# Tuning a nanobody against an AraC family regulator

The target is a bacterial transcriptional regulator of the AraC family, or possibly one domain of it. The binder is a nanobody of 122 residues.

Target sequence: MSDITSSSLDESFIQKTIKTVEEHIENPQFSVEELSSIIGMSRSNLYNKLMSITGSSPSEFIRIIRLKKSLKLLEKTQMTVAEVAYKVGFNTPKIFTHYFKEEYKMTPTEYRKQKEQSPQS

Starting nanobody: QVQLVESGGGSVQPGESLRLSCQASGRTSDLFSMAWYRQAPGKQRELVARIVFDSFIRYGDSAWGRFTISRDNTRNTVYLQMTSLNVEDTAVYYCNGRKRPSPNSNELENYWGRGTQVTVSS

The two are predicted to dock like this:
Amino acid sequence: MSDITSSSLDESFIQKTIKTVEEHIENPQFSVEELSSIIGMSRSNLYNKLMSITGSSPSEFIRIIRLKKSLKLLEKTQMTVAEVAYKVGFNTPKIFTHYFKEEYKMTPTEYRKQKEQSPQS
Amino acid sequence: QVQLVESGGGSVQPGESLRLSCQASGRTSDLFSMAWYRQAPGKQRELVARIVFDSFIRYGDSAWGRFTISRDNTRNTVYLQMTSLNVEDTAVYYCNGRKRPSPNSNELENYWGRGTQVTVSS
Repeated sequence: MSDITSSSLDESFIQKTIKTVEEHIENPQFSVEELSSIIGMSRSNLYNKLMSITGSSPSEFIRIIRLKKSLKLLEKTQMTVAEVAYKVGFNTPKIFTHYFKEEYKMTPTEYRKQKEQSPQS
Repeated sequence: QVQLVESGGGSVQPGESLRLSCQASGRTSDLFSMAWYRQAPGKQRELVARIVFDSFIRYGDSAWGRFTISRDNTRNTVYLQMTSLNVEDTAVYYCNGRKRPSPNSNELENYWGRGTQVTVSS
């Protein structure tokens, strides 16, 4: 039995928080308010804990998880960009493409083309 | 006490690749986060990439698509694979490690390596 440590408590928190976001990933109405409610923390405490552990606000955390999931869909499926956008919880493909470009400095279409030309990473 | 030692820096031409390594030693069991930062002459130190446990990765603005962070917990080592290097990537690259000293503390302990120089020039 390993001892309970600061690291193990932080890891448990992060795993639960990621799992919660992933379980609601397709719902564009899923927000920081809903995440904080499910996790059982005030919005302020959630902000402070996510910032200290990850360097991300809760809204950034949710968006990063959605965008990361979209990379796998773009690589592993034939879904259109619009289908990917909805599958990962964006209201529109335009909003998805905006945030995808902001995060990755290329469009989803460009990303897919890049991965088709390279061996898998 | 944790010690971080970077390696893998050097001089390369634009378009080439480098792989940086950072080995952690000492009381490493509670390091929850490992990261790479860089500082170019005359600029502020900036995040390049952070890995939190094996669960969450955040990249800095300049690292997208070209740099990949990974972690080997059996060797207490974090890597930065850098590709398509350009002259603007010239900097000292620093390894960072973070612990929380107790479960109830809001404060974090930060550990820094001495850095490894990366120079990209033709």

The site is mostly helical. It includes a stretch of the target from S6 to I18, carrying acidic D10 and E11, a segment from N48 to T54, and another from E60 to K68. Nearby lie the target's G55 and S56 loop and residues E103 to M106. Numbering is sequential along each chain, so nanobody positions follow no antibody scheme.

Every structure and binding outcome here is computed, not measured. Each step mutates the running best, initially the starting nanobody, and is compared with it.

## Step 1: R100G

The R100G mutation is predicted to severely compromise affinity. The binder's R100, in CDR3, packs against target S6 and D10, forms a salt bridge with D10, and hydrogen bonds to S52 and, through its backbone, to S6. With glycine, no reliable pose emerges. Losing the long, positive side chain probably removes an anchor spanning two parts of the site.

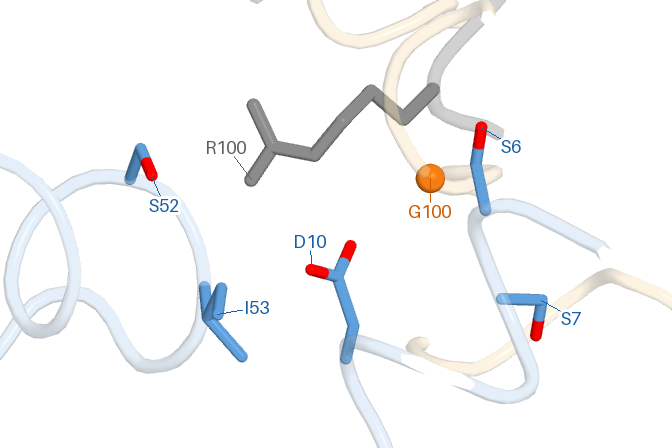
R100G near target S6, D10 and S52, with the old side chain in gray, the new one in orange and target residues in blue. Here and below, any dashes link polar atoms that lie close in one sampled model; the discussion ignores those that don't recur across predictions.

## Step 2: F32R, F53Y and F56M

With F32R, F53Y and F56M, predicted binding is greatly diminished. All three binder phenylalanines start at the interface: F32 in CDR1 against target I53, F53 in CDR2 against S7, D10 and E11, and F56, also in CDR2, against T54, F61 and I64. The variant's placement is uncertain. A charge beside isoleucine could be costly, as could either CDR2 change, but their effects can't be separated.

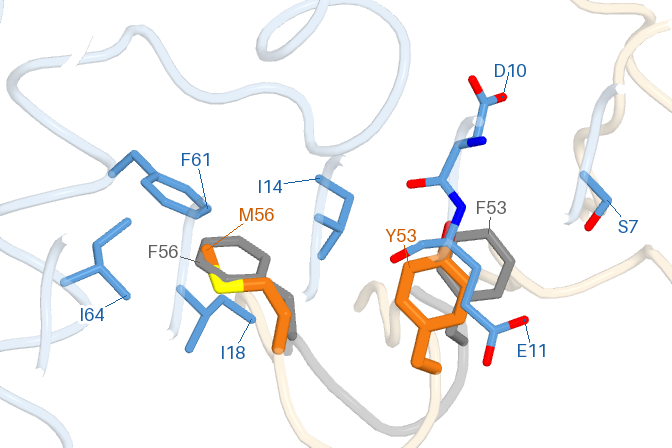
F56M and F53Y, with target S7, D10, E11, F61 and I64.

## Step 3: F53H, F56T and R58Q

Due to F53H, F56T and R58Q, the modelled interaction is badly undermined. Besides exchanging both CDR2 phenyl rings for smaller, more polar groups, this removes the binder's R58, which hydrogen bonds to target S56 and the G55 backbone and pairs with E60. Again there is no trustworthy pose. Lost packing and lost charge may both contribute.

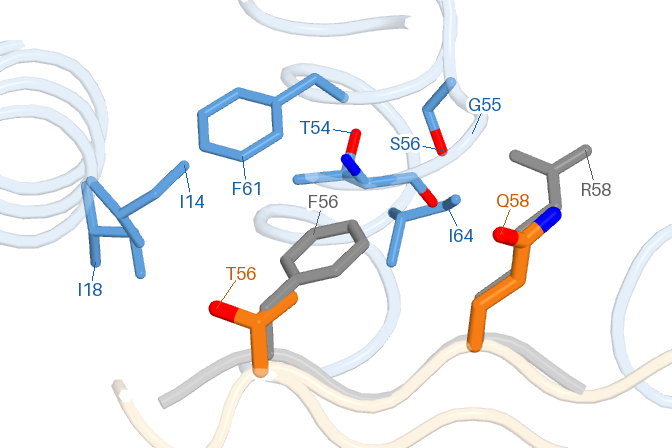
R58Q and F56T, with the variant laid onto the earlier pose beside target T54, G55, S56, F61 and I64.

## Step 4: F53Y

For the F53Y variant, we'd expect weaker binding than the running best's. The binder's tyrosine still rests on target D10 and E11, and trades packing on S7 for a hydrogen bond to its backbone. Meanwhile, binder R100 stops packing against D10. The added hydroxyl may disturb a close fit by more than its hydrogen bond repays.

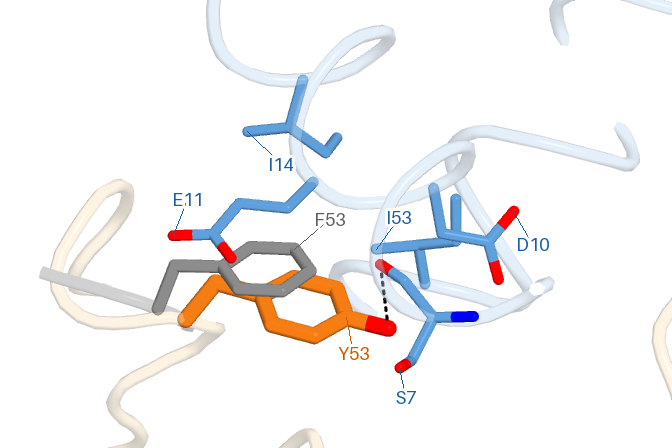
F53Y beside target S7, D10 and E11.

## Step 5: R100Y

After R100Y, the binder is predicted to lose affinity, and it can't be placed with confidence. Tyrosine offers bulk and a hydrogen-bonding group, but cannot replace arginine's salt bridge to target D10. Together with the glycine result, this suggests that the position needs positive charge and reach.

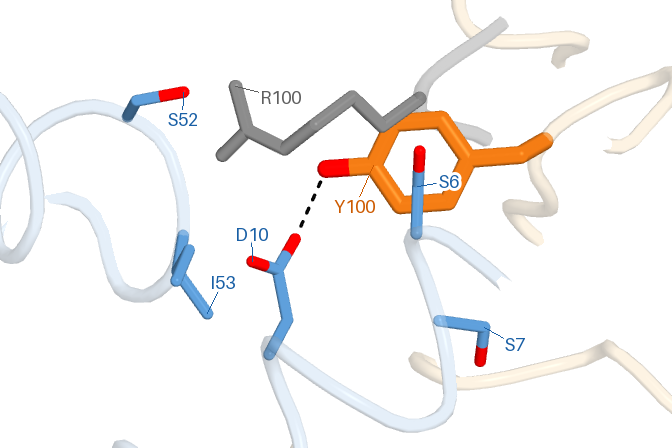
R100Y with target S6, D10 and S52.

## Step 6: S55M

The S55M substitution sharply reduces predicted affinity. The binder's S55, in CDR2, only grazes target I14, Q15 and I18. Methionine might seem a good match for those isoleucines, yet it yields no dependable pose. Perhaps there is too little room: a light contact need not mean an empty pocket.

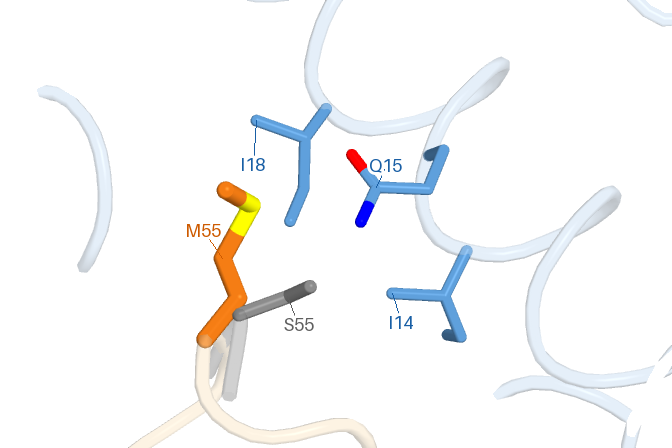
S55M, with the variant laid onto the earlier pose near target I14, Q15 and I18.

## Step 7: F56A

The F56A mutation heavily compromises computed affinity, leaving the binding pose unresolved. The binder's ring had covered target T54, F61 and I64, a largely hydrophobic patch that alanine's methyl group could hardly fill. This single change points to F56 as an anchor, consistent with the earlier variants carrying methionine or threonine here.

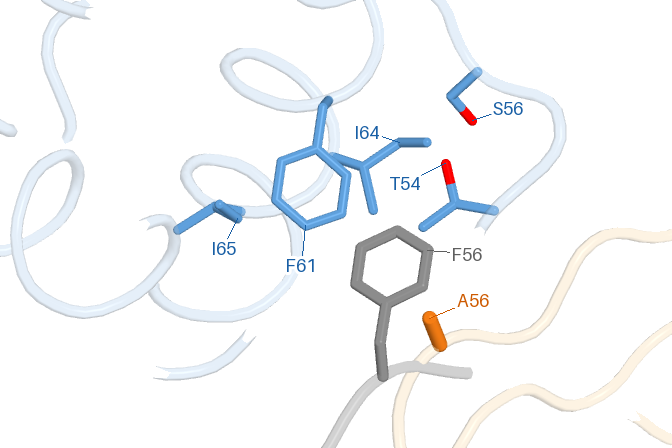
F56A facing target T54, F61 and I64.

## Step 8: R98Q, P103V and S105P

With R98Q, P103V and S105P in CDR3, predicted binding is roughly preserved. The binder gives up R98's faint touch on target S52 and P103's packing on S6 and L9, while position 105 stays out of steady contact. Elsewhere, binder F53 reaches target I14 and framework D61 forms a salt bridge with target K105, but binder R58 loses its bridge to E60. These shifts may cancel. The starting nanobody remains the running best.

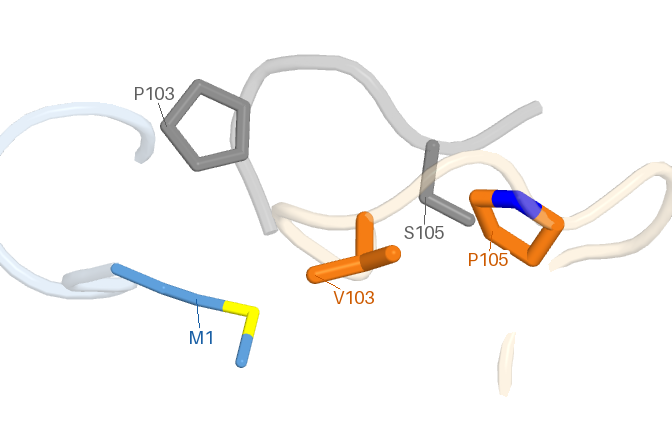
P103V and S105P, with the old binder laid onto the new pose and target M1 drawn.

## Step 9: P101A

Due to P101A, the modelled interaction is reinforced. The binder's P101 in CDR3 only brushes target S6, and alanine makes no lasting contact. Binder R100 also loses packing on D10, and P103 on S6, so the contacts don't explain the gain. Removing proline's backbone constraint might let the loop settle more comfortably. P101A is carried forward.

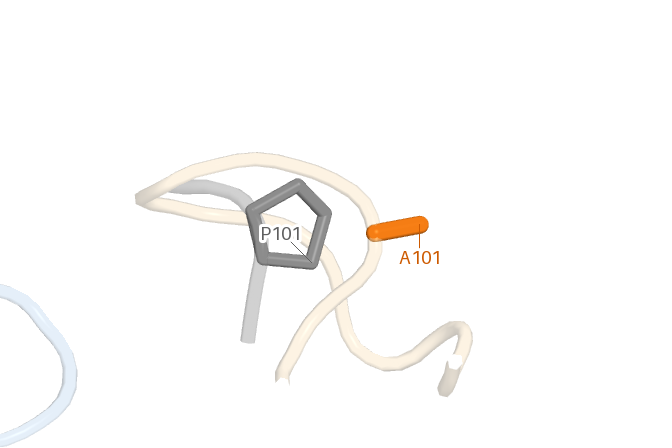
P101A, with no target residue close enough to be drawn.

## Step 10: F32I

For the F32I variant, we'd expect stronger binding than the running best's. The binder's isoleucine packs against target I53 just as phenylalanine did, and framework R75 gains a salt bridge to target E11. A more compact hydrophobic side chain may let the nanobody seat itself better. F32I joins P101A in the running best.

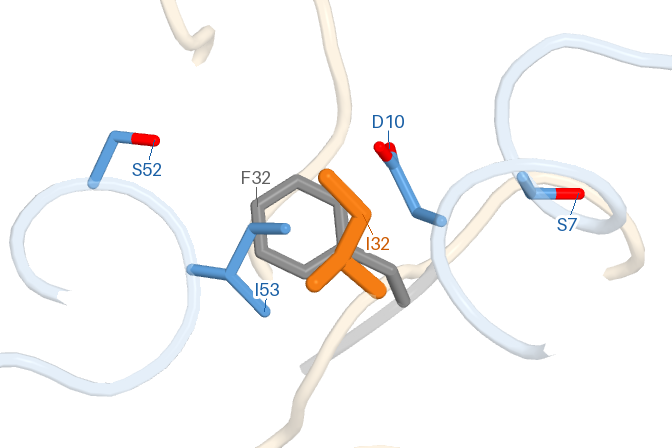
F32I near target S7, D10, S52 and I53.

## Step 11: D30E, I32A and P103R

After D30E, I32A and P103R, the binder shows a predicted loss in affinity. Its CDR1 residue 30 still just skims target S7, while A32 loses the packing on I53. Binder R103, replacing a proline that grazed S6, hydrogen bonds to the target's I4 backbone, and binder F53 picks up I14. Alanine may be too small at position 32, though that change isn't isolated.

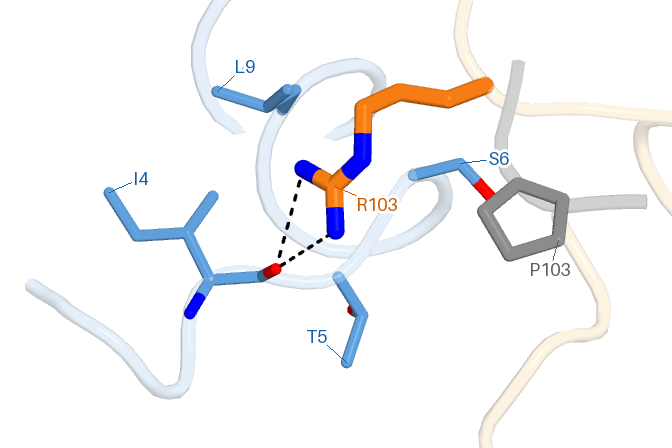
P103R alongside target I4, T5, S6 and L9.

## Step 12: I32F, R98Q and P103V

The substitutions I32F, R98Q and P103V reduce predicted affinity. Binder F32 packs on target I53, Q98 touches S52 as lightly as arginine did, and V103 moves into fuller contact with S6. Binder R100 now sits near target K49, bringing positive charges together. That repulsion could contribute, as could undoing step 10.

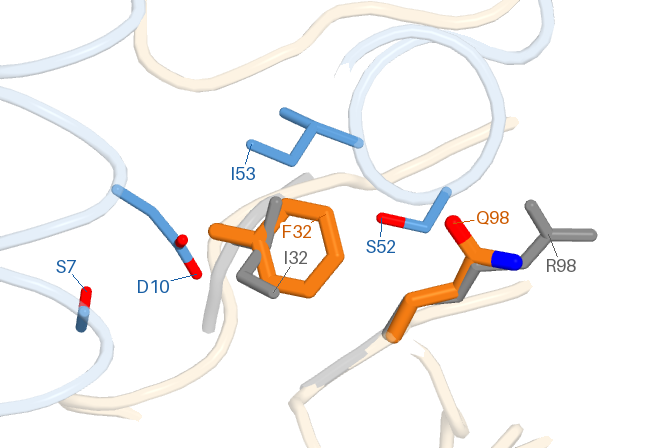
I32F and R98Q with target S7, D10, S52 and I53.

## Step 13: S29D, D30N and F53I

The S29D, D30N and F53I mutations compromise computed affinity. In CDR1, binder residue 29 keeps its backbone hydrogen bond to target S7, and N30 packs more closely on that serine. The isoleucine at binder position 53 shifts from target S7 and D10 toward I14 and Q15, keeping E11.

New contacts appear too: binder I32 with target E11, binder V52 with I14, and the binder's S55 backbone with K68. Losing the flat ring may outweigh them, but the CDR1 changes could share responsibility.

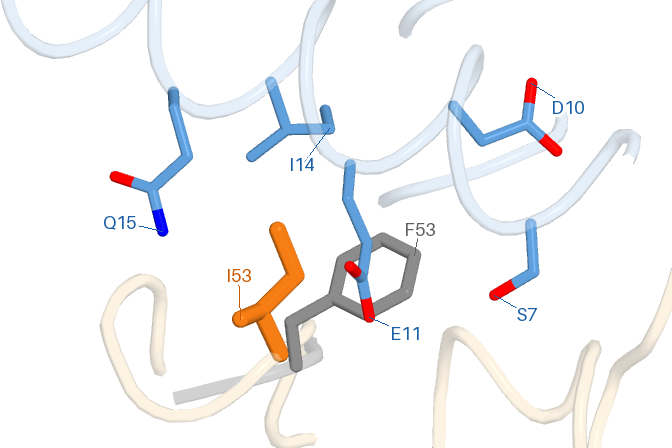
F53I among target S7, D10, E11, I14 and Q15.

## Step 14: S33A, R98Q and N106L

With S33A, R98Q and N106L, predicted binding is enhanced. Binder residue 33 in CDR1 has no steady target contact before or after, and Q98 drops arginine's slight touch on target S52. In CDR3, where N106 made no regular contact, L106 packs against target N48 and S52 and hydrogen bonds to S52 through its backbone.

In CDR2, binder R50 gains a hydrogen bond to the target's I53 backbone, while R58 adds packing on I64 and a salt bridge to E103. Leucine's new foothold is a plausible explanation, but no variant tests it alone. All three mutations enter the running best.

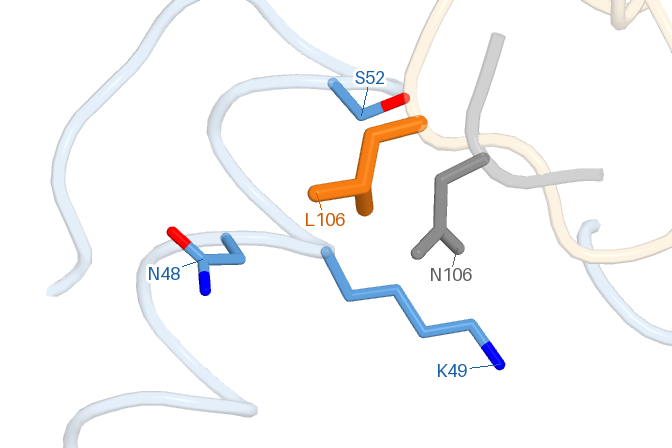
N106L beside target N48, K49 and S52.

## Step 15: D30A, F53M and L106H

Due to D30A, F53M and L106H, the modelled interaction is severely undermined. Binder residue 30 stays at the fringe of target S7. Binder M53 keeps D10 and E11 but loses S7, and H106 packs on N48 and K49, giving up leucine's hold on S52. Binder R100 also loses its hydrogen bond to that serine. Although binder I32 gains packing on target D10 and I53, the combined losses around S7 and S52 probably matter more.

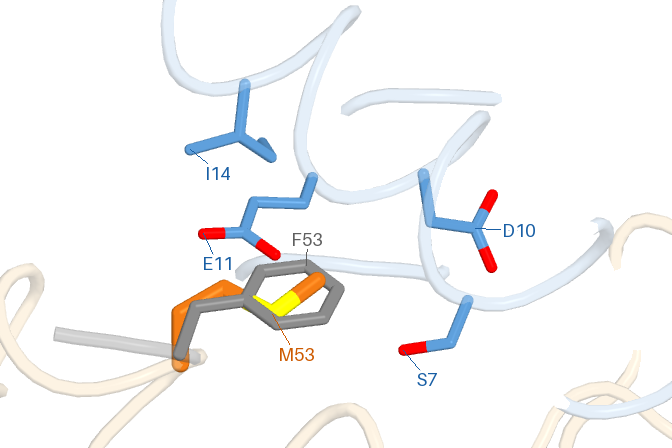
F53M with target S7, D10, E11 and I14.

## Step 16: F53P

For the F53P variant, we'd expect far weaker binding than the running best's. The binder's proline retains only target E11, leaving S7 and D10, and binder L106 loses its backbone hydrogen bond to S52. New contacts from binder I32, D54 and S55 to target S7, Q15 and K68, respectively, don't compensate. Proline likely covers too little of the helix and may also distort CDR2.

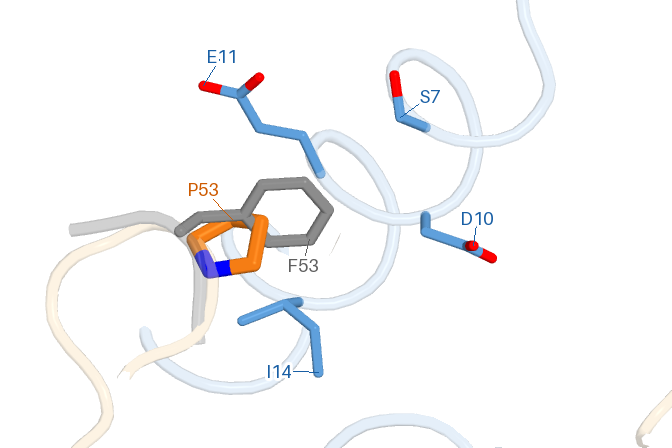
F53P near target S7, D10, E11 and I14.

## Step 17: R50Q

After R50Q, the binder is expected to lose affinity relative to the running best. Its arginine hydrogen bonded to the target's I53 backbone, whereas the shorter glutamine merely grazes I53 and T54. Binder V52 slides from target I53 to T54, and binder R58 loses its hydrogen bond to S56 and packing on I64. Arginine's reach appears to help hold this edge of CDR2 in position.

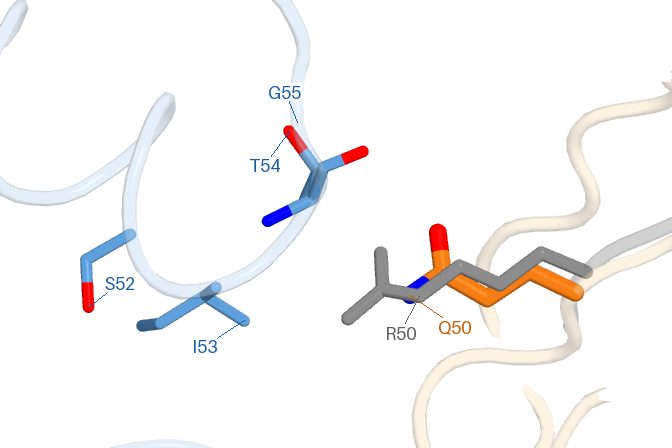
R50Q next to target S52, I53, T54 and G55.

## The final design

The best design comes from step 14 and carries F32I, S33A, R98Q, P101A and N106L. It is predicted to bind far better than the starting nanobody, and its interface is modelled with confidence.

Final nanobody: QVQLVESGGGSVQPGESLRLSCQASGRTSDLIAMAWYRQAPGKQRELVARIVFDSFIRYGDSAWGRFTISRDNTRNTVYLQMTSLNVEDTAVYYCNGQKRASPNSLELENYWGRGTQVTVSS

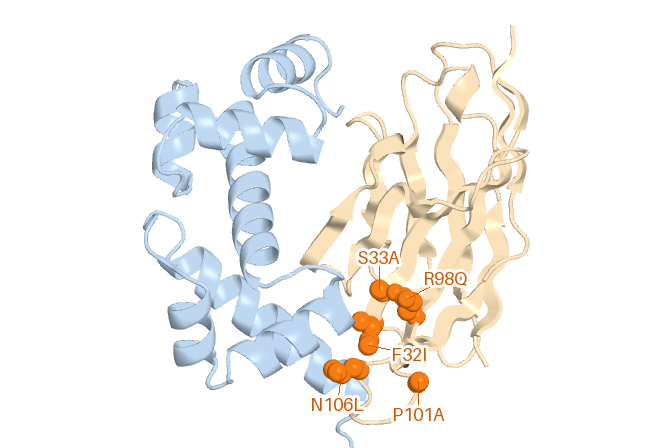
The final complex, with the target in pale blue, the binder in pale orange and side chains that differ from the start as orange spheres.

## What this target wants

The predictions favor two phenylalanines in CDR2: binder F53 lying across target S7, D10 and E11, and binder F56 covering target T54, F61 and I64. Binder V52 adds hydrophobic packing on target I53.

Around these, they favor long, positive side chains. Binder R100 links target D10 and S52, R58 reaches S56, E60 and E103, and R50 holds the I53 backbone. The framework contributes as well, with binder R75 pairing with target E11, and binder D61 and W64 meeting K105. In CDR1, binder S29 adds a backbone hydrogen bond to target S7.

On the binder, isoleucine is preferred to phenylalanine at 32 and alanine to proline at 101, although neither makes a firm contact in the final model. Leucine at 106 appears to suit target N48 and S52, with the caveat that it was introduced alongside other mutations.

The predictions argue against replacing either CDR2 phenylalanine, even with tyrosine at 53, against giving up the arginines at 50 and 100, and against a bulky residue such as methionine at binder position 55.